# Side chains at the interface between a nanobody and a BON domain-containing protein

A helical tryptophan, its broad indole ring available for packing, was the most distinctive residue of this site. It belonged to the target, a BON domain-containing protein from the Terrabacteria group, of which the sequence here may be a single domain. The binder was a nanobody (VHH).

Target sequence: MTYQIQVQGRLDEDWSDWFSGMTVTFESGVTTLTGPVADQAALRGILTRIWDLNLTLLSVTRGGAL

Starting nanobody: QVQLVESGGGLVQAGGSLRLSCVVSGSVTSVHAMGWYRQAPGKQRELVAAILRSGKIIYVDSVKGRFTISKDNAKKTVYLQMNSLKPEDTADYFCNLDLDNYYGDRVWGQGTQVTVSS

Predicted complex (target, then binder):
Amino acid sequence: MTYQIQVQGRLDEDWSDWFSGMTVTFESGVTTLTGPVADQAALRGILTRIWDLNLTLLSVTRGGAL
Amino acid sequence: QVQLVESGGGLVQAGGSLRLSCVVSGSVTSVHAMGWYRQAPGKQRELVAAILRSGKIIYVDSVKGRFTISKDNAKKTVYLQMNSLKPEDTADYFCNLDLDNYYGDRVWGQGTQVTVSS
């Protein structure tokens, strides 16, 4: 299941491994994490790592949810 | 049972340096990361630097070029060398193991206070 998770602020691709290999892109003040997230426990882990950086969560979107 | 003990904190003048140590006791077989976090009064705890399982080192932008994380596997110790300290670095500093298990368990030390005077 692919997720897109957006946070306020800049992270570059060096942070991909911190987020379990998710793709990290940055545009216009917003960082997007994109990639497979296996289940809700894995999602909680990614969110915890976002909060470890004291980042503001903007959105969480599952792939195929339009 | 894994325990983490930090040391090396103290009061230091802006521009000064400190070296924090974290001794790990017990057996740890699977971690996502080993690292240092900090918590300033009234703020939530945040990552400072980490060594990932692959050996890759990451730093938050506010400390890049000033702080260096390292480890000594023989002594089971993780270090944080803090140079060019600023008043905004004032915080309790915590050593952490981020375990790579289903529950995302973390092991924390008791913390060591760093105070940077202007």
């Amino acid at each position: 299941m692919t997720y897109q998770i957006q946070v306020q602020g800049r992270l570059d691709e060096d942070w991909s491994d911190w987020f379990s290999g998710m793709t990290v892109t940055f545009e216009s003040g917003v960082t997007t994490l994109t990639g497979p997230v296996a289940d809700q426990a894995a999602l909680r882990g990614i969110l915890t790592r976002i909060w470890d950086l004291n980042l503001t969560l903007l959105s969480v979107t599952r792939g195929g949810a339009l | 049972q894994v325990q983490l003990v930090e040391s090396g904190g103290g009061l230091v003048q802006a521009g000064g340096s400190l070296r924090l140590s974290c001794v790990v006791s017990g057996s740890v077989t699977s971690v996502h990361a080993m690292g240092w976090y900090r918590q300033a009064p009234g703020k939530q705890r945040e990552l400072v630097a980490a060594i990932l399982r692959s050996g890759k080192i990451i730093y938050v932008d506010s400390v890049k070029g000033r702080f260096t994380i390292s480890k000594d596997n023989a002594k089971k110790t993780v270090y944080l060398q803090m140079n060019s300290l600023k008043p905004e670095d004032t915080a309790d500093y915590f050593c952490n193991l981020d375990l790579d298990n289903y529950y995302g368990d973390r092991v924390w030390g008791q913390g060591t206070q760093v105070t940077v005077s202007s």

Every structure and effect described here came from a computed prediction of the interface, and none was measured. Numbering runs sequentially along each chain and follows no antibody scheme.

In the starting model, the tryptophan, Trp18, lay against nanobody residues His32, Leu47, Leu52 and Ile58. On another target helix, Arg49 paired with the nanobody's Asp98, and Asp52 met its Tyr37 and Arg106. Each round made one substitution in the working design, the best sequence up to that point.

## CDR2 and CDR3 across the target helices

Round 1 introduced Lys56Tyr in CDR2, which scored below the starting design. The lysine had packed against target Asp17, formed a salt bridge with it and hydrogen-bonded to the backbone of Asp14. The tyrosine could not be placed reliably, but removing a positive charge from this acidic patch was a plausible cause.

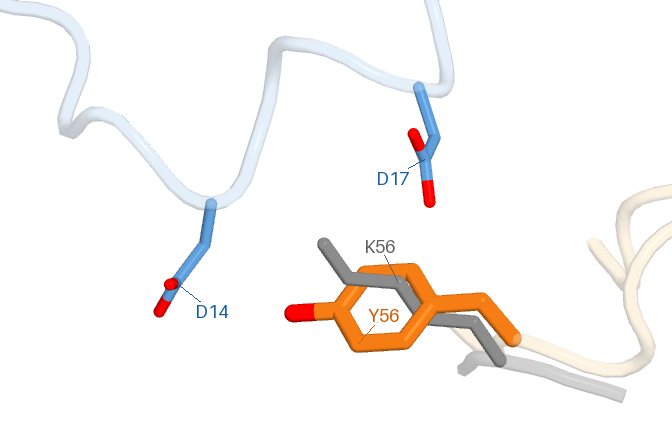
Lys56Tyr beside target Asp14 and Asp17, with the old side chain gray, the new one orange and target residues blue. The close-ups each come from a single predicted structure, whose polar contacts are dashed; the text goes by what most predictions agree on, which may be fewer bonds.

Tyr103Gln, in CDR3, was predicted to be tolerated in round 2, without a gain that would carry it forward. Both residues hydrogen-bonded to target Arg44 through their own backbone, a contact that presumably had little need of the aromatic ring.

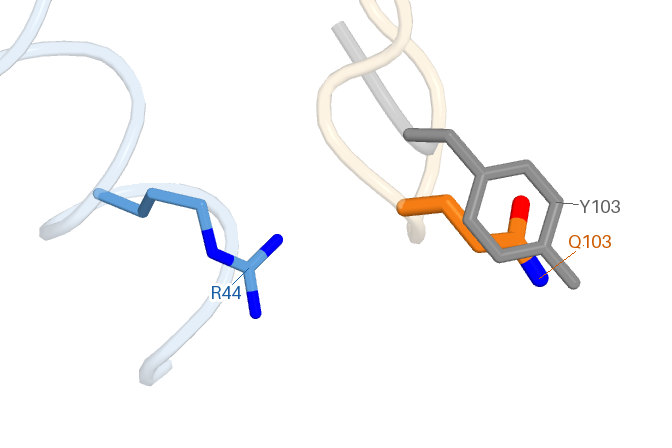
Tyr103Gln next to target Arg44.

With Arg106Leu in round 3, the modelled interaction got much weaker. This CDR3 arginine had formed a salt bridge with target Asp52 while lying near the like charge of Arg49. The leucine's position was uncertain. Any relief from repulsion was apparently outweighed by the cost of trading a charged partner for a hydrocarbon.

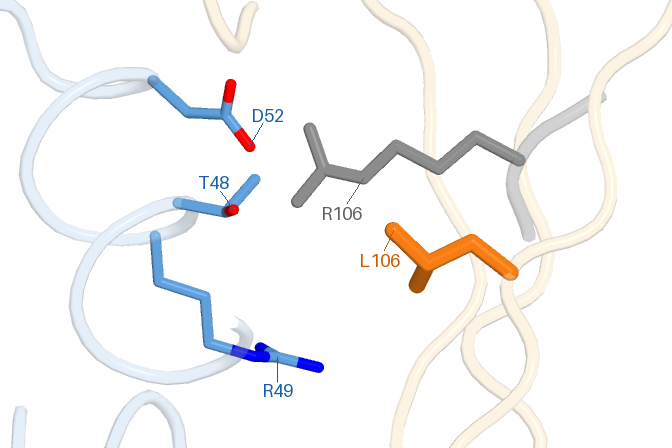
Arg106Leu with target Thr48, Arg49 and Asp52.

The calculation disfavored Ala50Leu in round 4. The small CDR2 alanine had only grazed target Trp18, and no dependable geometry emerged for the leucine. There may have been too little room for a larger side chain beside the indole.

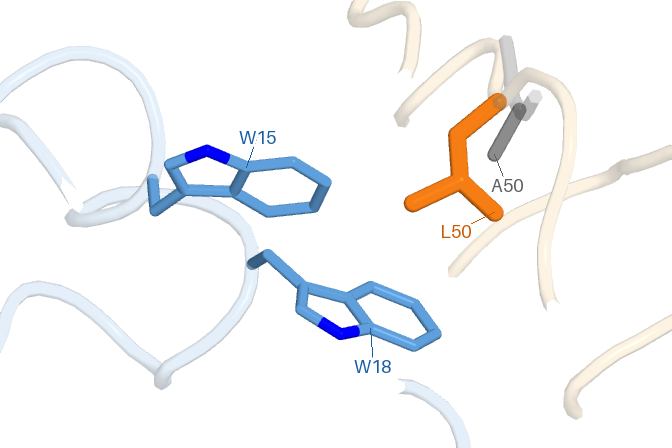
Ala50Leu near target Trp15 and Trp18.

Lys56Leu underperformed in silico in round 5. Its placement was unresolved, but a leucine side chain cannot reproduce the lysine's salt bridge to target Asp17 or its hydrogen bond to the Asp14 backbone. Together with the tyrosine result, this suggested that bulk was no replacement for the charged amine.

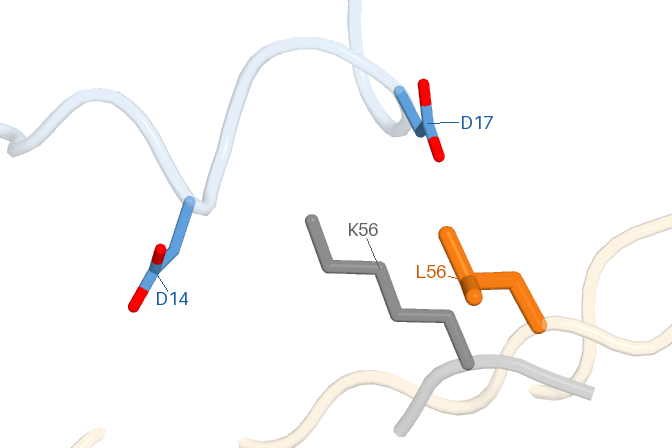
Lys56Leu beside target Asp14 and Asp17.

## The surroundings of target Arg49 and Trp18

In round 6, Asn101Glu in CDR3 scored above the starting sequence and became the working design. The asparagine had made no persistent target contact, whereas the glutamate brushed Ser20 and Arg49. Nanobody His32 also switched its hydrogen bond from the Trp18 backbone to Arg49. A negative charge near that arginine probably helped, although the rearrangement could have contributed too.

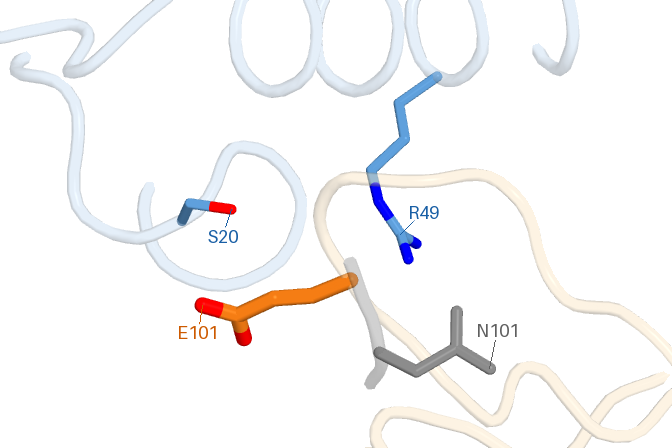
Asn101Glu near target Ser20 and Arg49, with the old binder laid onto the new pose.

Leu52Ile, in CDR2, scored level with the working design in round 7 and was not kept. Either isomer rested against target Asp17 and Trp18, and nanobody Ala50 now settled against Trp18 as well. Moving the branch point seemed to preserve a similar nonpolar surface.

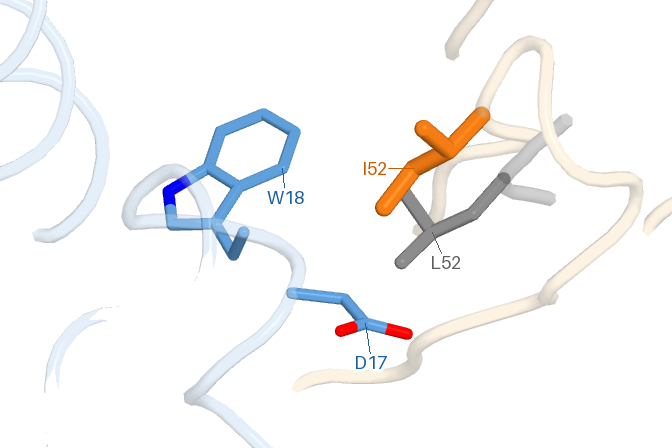
Leu52Ile against target Asp17 and Trp18.

Round 8 brought Arg106Lys, and the modelled interaction got weaker. Lysine retained the salt bridge to target Asp52 and avoided the close approach to Arg49, but nanobody His32 lost its hydrogen bond to Arg49. Positive charge alone thus appeared insufficient, and the reach or flat shape of arginine's guanidinium group may have mattered.

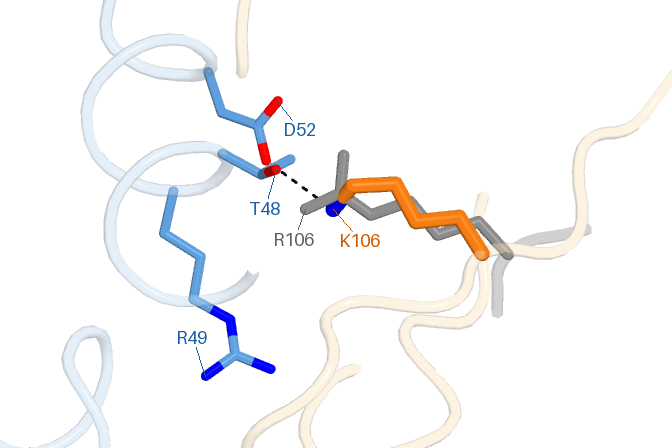
Arg106Lys with target Thr48, Arg49 and Asp52.

Arg106Gly was predicted to be damaging in round 9. Glycine has no side chain to pair with target Asp52, and its location in the model was unclear. Loss of the salt bridge was the simplest explanation, perhaps compounded by a more flexible backbone.

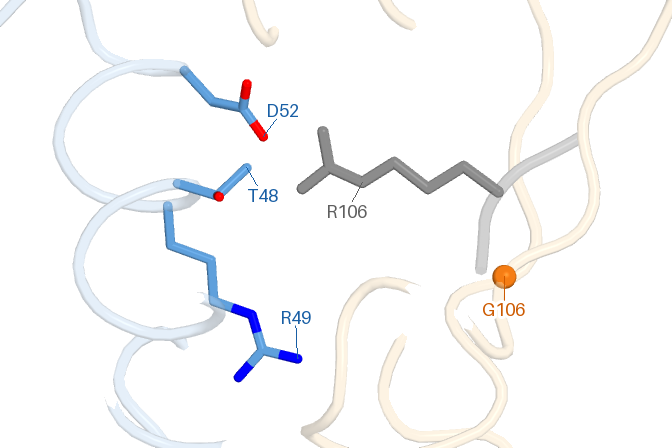
Arg106Gly opposite target Thr48, Arg49 and Asp52.

In round 10, Ala50Ile scored below the working design. Isoleucine pressed against target Trp18, which alanine had only skimmed, but nanobody Ile58 lost its own packing on that residue. As with leucine at position 50, crowding was a reasonable inference: the new contact seemed to displace an existing one.

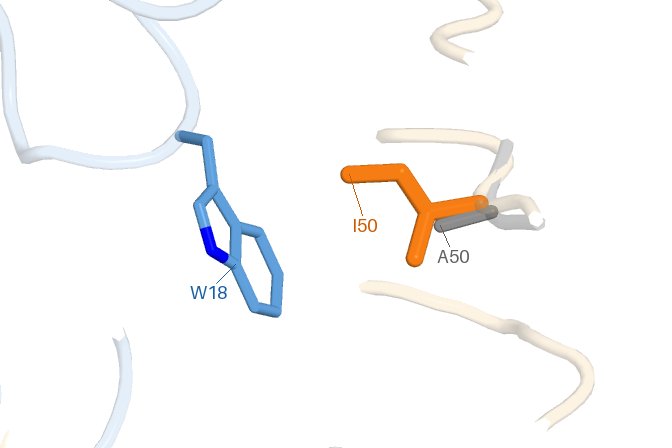
Ala50Ile against target Trp18.

Tyr103Pro made no appreciable difference to the calculation in round 11, so tyrosine stayed. In this background the tyrosine lay against target Ala41, as did the proline, while nanobody His32 regained its hydrogen bond to the Trp18 backbone. Proline's compact ring was apparently enough to cover a small alanine.

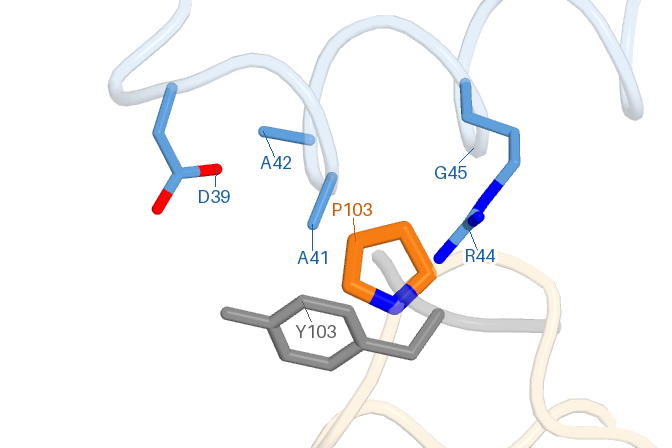
Tyr103Pro with target Ala41 and nearby Asp39, Ala42, Arg44 and Gly45.

## The tryptophan patch and the CDR3 contact surface

Round 12 introduced Ile58Leu in CDR2, which outperformed the working design in silico by a wide margin and was carried forward. Isoleucine had packed against target Trp15 and Trp18; leucine kept both and also reached Asp14. Elsewhere, nanobody Tyr102 gained a hydrogen bond to target Ser20. Leucine branches farther from the backbone, which probably let the same volume fit this helix more closely.

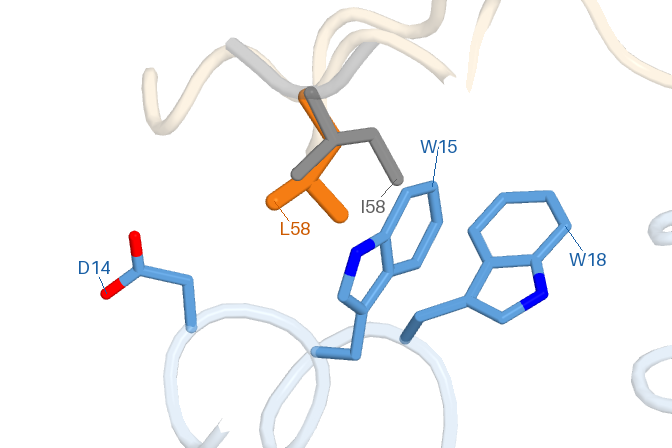
Ile58Leu against target Asp14, Trp15 and Trp18.

Tyr102Phe was neutral in the calculation in round 13 and was not adopted. The CDR3 tyrosine had hydrogen-bonded to target Ser20 and, backbone to backbone, to Gly45. Phenylalanine lost those bonds, kept the packing on Ser20 and Ala42, and extended it to Gly45 and Ile46. That packing, with a new hydrogen bond from nanobody Tyr103 to target Asp39, may have balanced the losses.

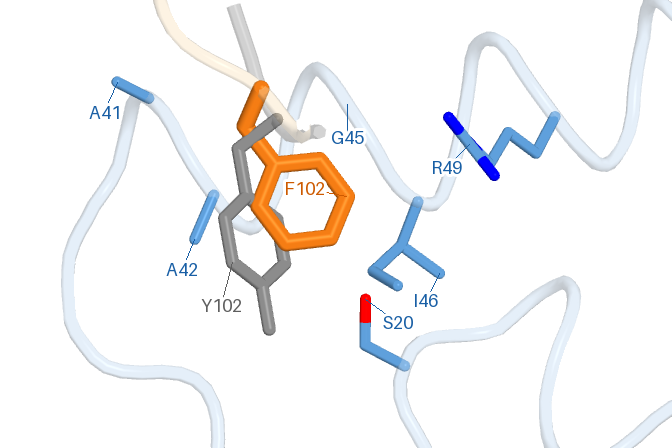
Tyr102Phe among target Ser20, Ala42, Gly45, Ile46 and their neighbors.

In round 14, Asp98Glu left the modelled interaction about as strong as before, and aspartate was retained. Both acids formed a salt bridge from CDR3 to target Arg49, whose flexible side chain could presumably accommodate the difference in length.

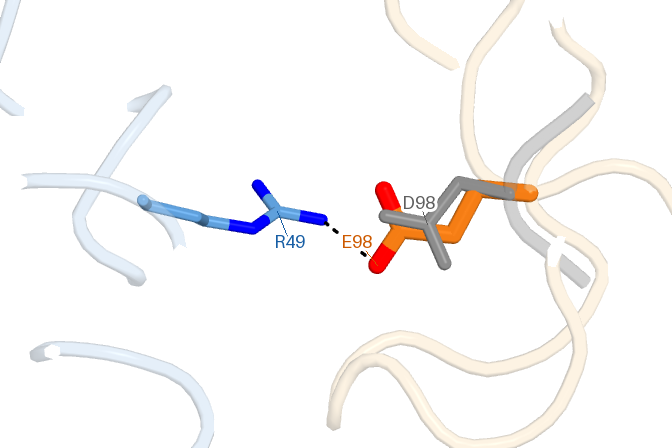
Asp98Glu facing target Arg49.

Leu52Tyr was strongly disfavored by the calculation in round 15. Tyrosine kept the leucine's packing on target Asp17 and Trp18 and added hydrogen bonding to their backbone. Nanobody Tyr103 also gained a bond to target Asp39. However, nanobody Lys56 stopped packing on target Asp14, while Glu101 lost its backbone bond to Arg49 and bonded to Ser20 through its backbone instead of its side chain. The larger ring may have shifted the interface, though these mixed changes did not clearly explain so large a drop.

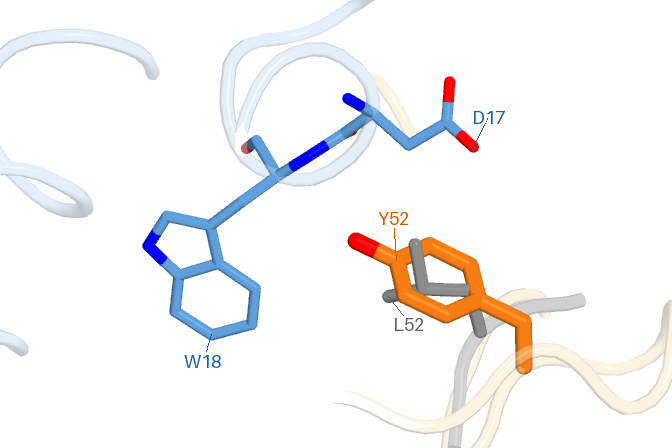
Leu52Tyr against target Asp17 and Trp18.

Round 16 repeated Arg106Gly, now with Leu58 present, and it again scored below the working design. The salt bridge to target Asp52 disappeared, and glycine made no lasting contact. Nanobody Lys56 and Val60 lost their packing on target Asp17 and Trp15 respectively, and Glu101 lost its hydrogen bond to Ser20. The arginine therefore seemed to help seat distant parts of the binder.

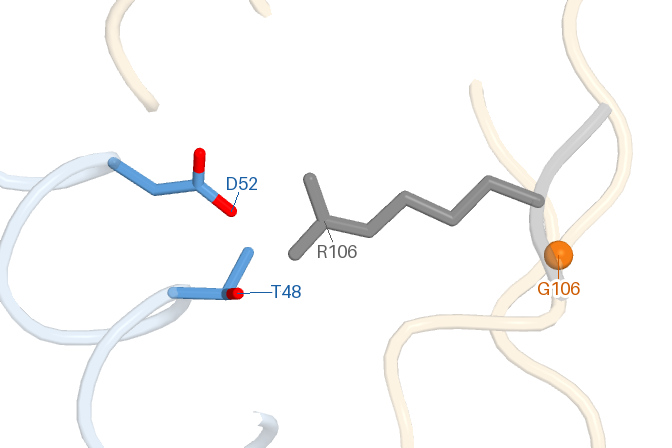
Arg106Gly near target Thr48 and Asp52.

Leu58Ser was predicted to be severely damaging in round 17. Serine still touched target Trp15 but no longer reached Asp14 or Trp18. Nanobody Lys56 also came away from Asp14, and Tyr102 lost its hydrogen bond to target Ser20. A short polar side chain probably left too much of the tryptophan surface uncovered.

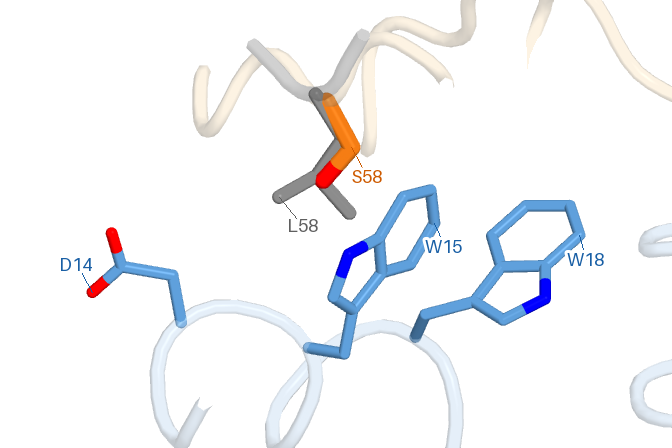
Leu58Ser beside target Asp14, Trp15 and Trp18.

With Ala33Thr in round 18, the modelled interaction got stronger, and the substitution was kept. This CDR1 alanine had lacked a consistent target contact, and threonine only lightly touched Trp18. In CDR3, Tyr102 gained packing on target Ala41, and Tyr103 both packed against and hydrogen-bonded to Arg49. Meanwhile, nanobody Leu47 and Lys56 lost packing on target Asp52 and Asp14 respectively, and Glu101 lost its bond to Ser20. The benefit may have been indirect, arising from a resettling of CDR3.

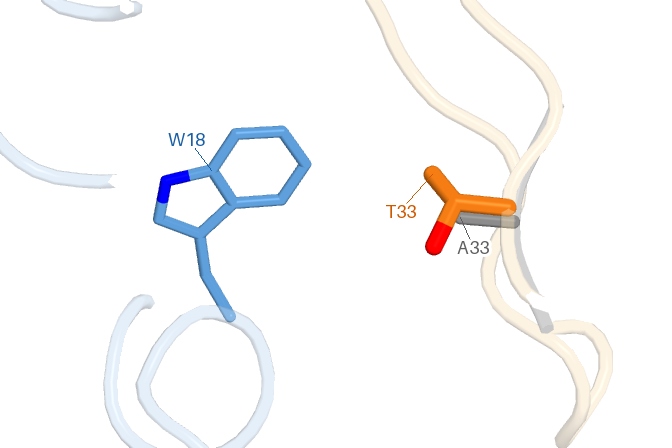
Ala33Thr near target Trp18.

## The whole interface

The best design combined Ala33Thr, Ile58Leu and Asn101Glu. It scored far above the starting nanobody, and its interface was predicted with confidence.

Final nanobody: QVQLVESGGGLVQAGGSLRLSCVVSGSVTSVHTMGWYRQAPGKQRELVAAILRSGKILYVDSVKGRFTISKDNAKKTVYLQMNSLKPEDTADYFCNLDLDEYYGDRVWGQGTQVTVSS

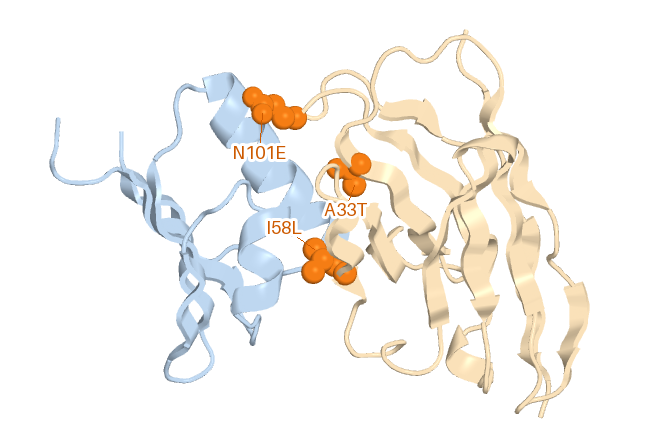
The whole final complex, with the target pale blue, the binder pale orange and side chains that differ from the start as orange spheres.

The predictions favored a closely fitted aliphatic surface over target Trp15 and Trp18, supplied by nanobody Leu47, Ala50, Leu52, Leu58 and Val60. Position 58 strongly preferred leucine to isoleucine or serine, position 52 accepted leucine or isoleucine, and position 50 did best as alanine. Threonine was favored at position 33, on the edge of this patch.

The target's acids were best matched by nanobody Lys56 at Asp17 and Arg106 at Asp52, the latter joined by hydrogen bonds from Tyr37 and the Leu47 backbone. Near target Arg49, the calculation favored glutamate at binder position 101. Position 98 accepted either acid, although in the final model Asp98 lay near the like-charged Asp52 and no longer bridged to Arg49. Positions 102 and 103 tolerated the replacements tried, all made before Thr33 altered their contacts.

The predictions argued against adding bulk at binder position 50, placing tyrosine at 52, using a small polar residue at 58, removing the charge at 56, or replacing Arg106, even with lysine.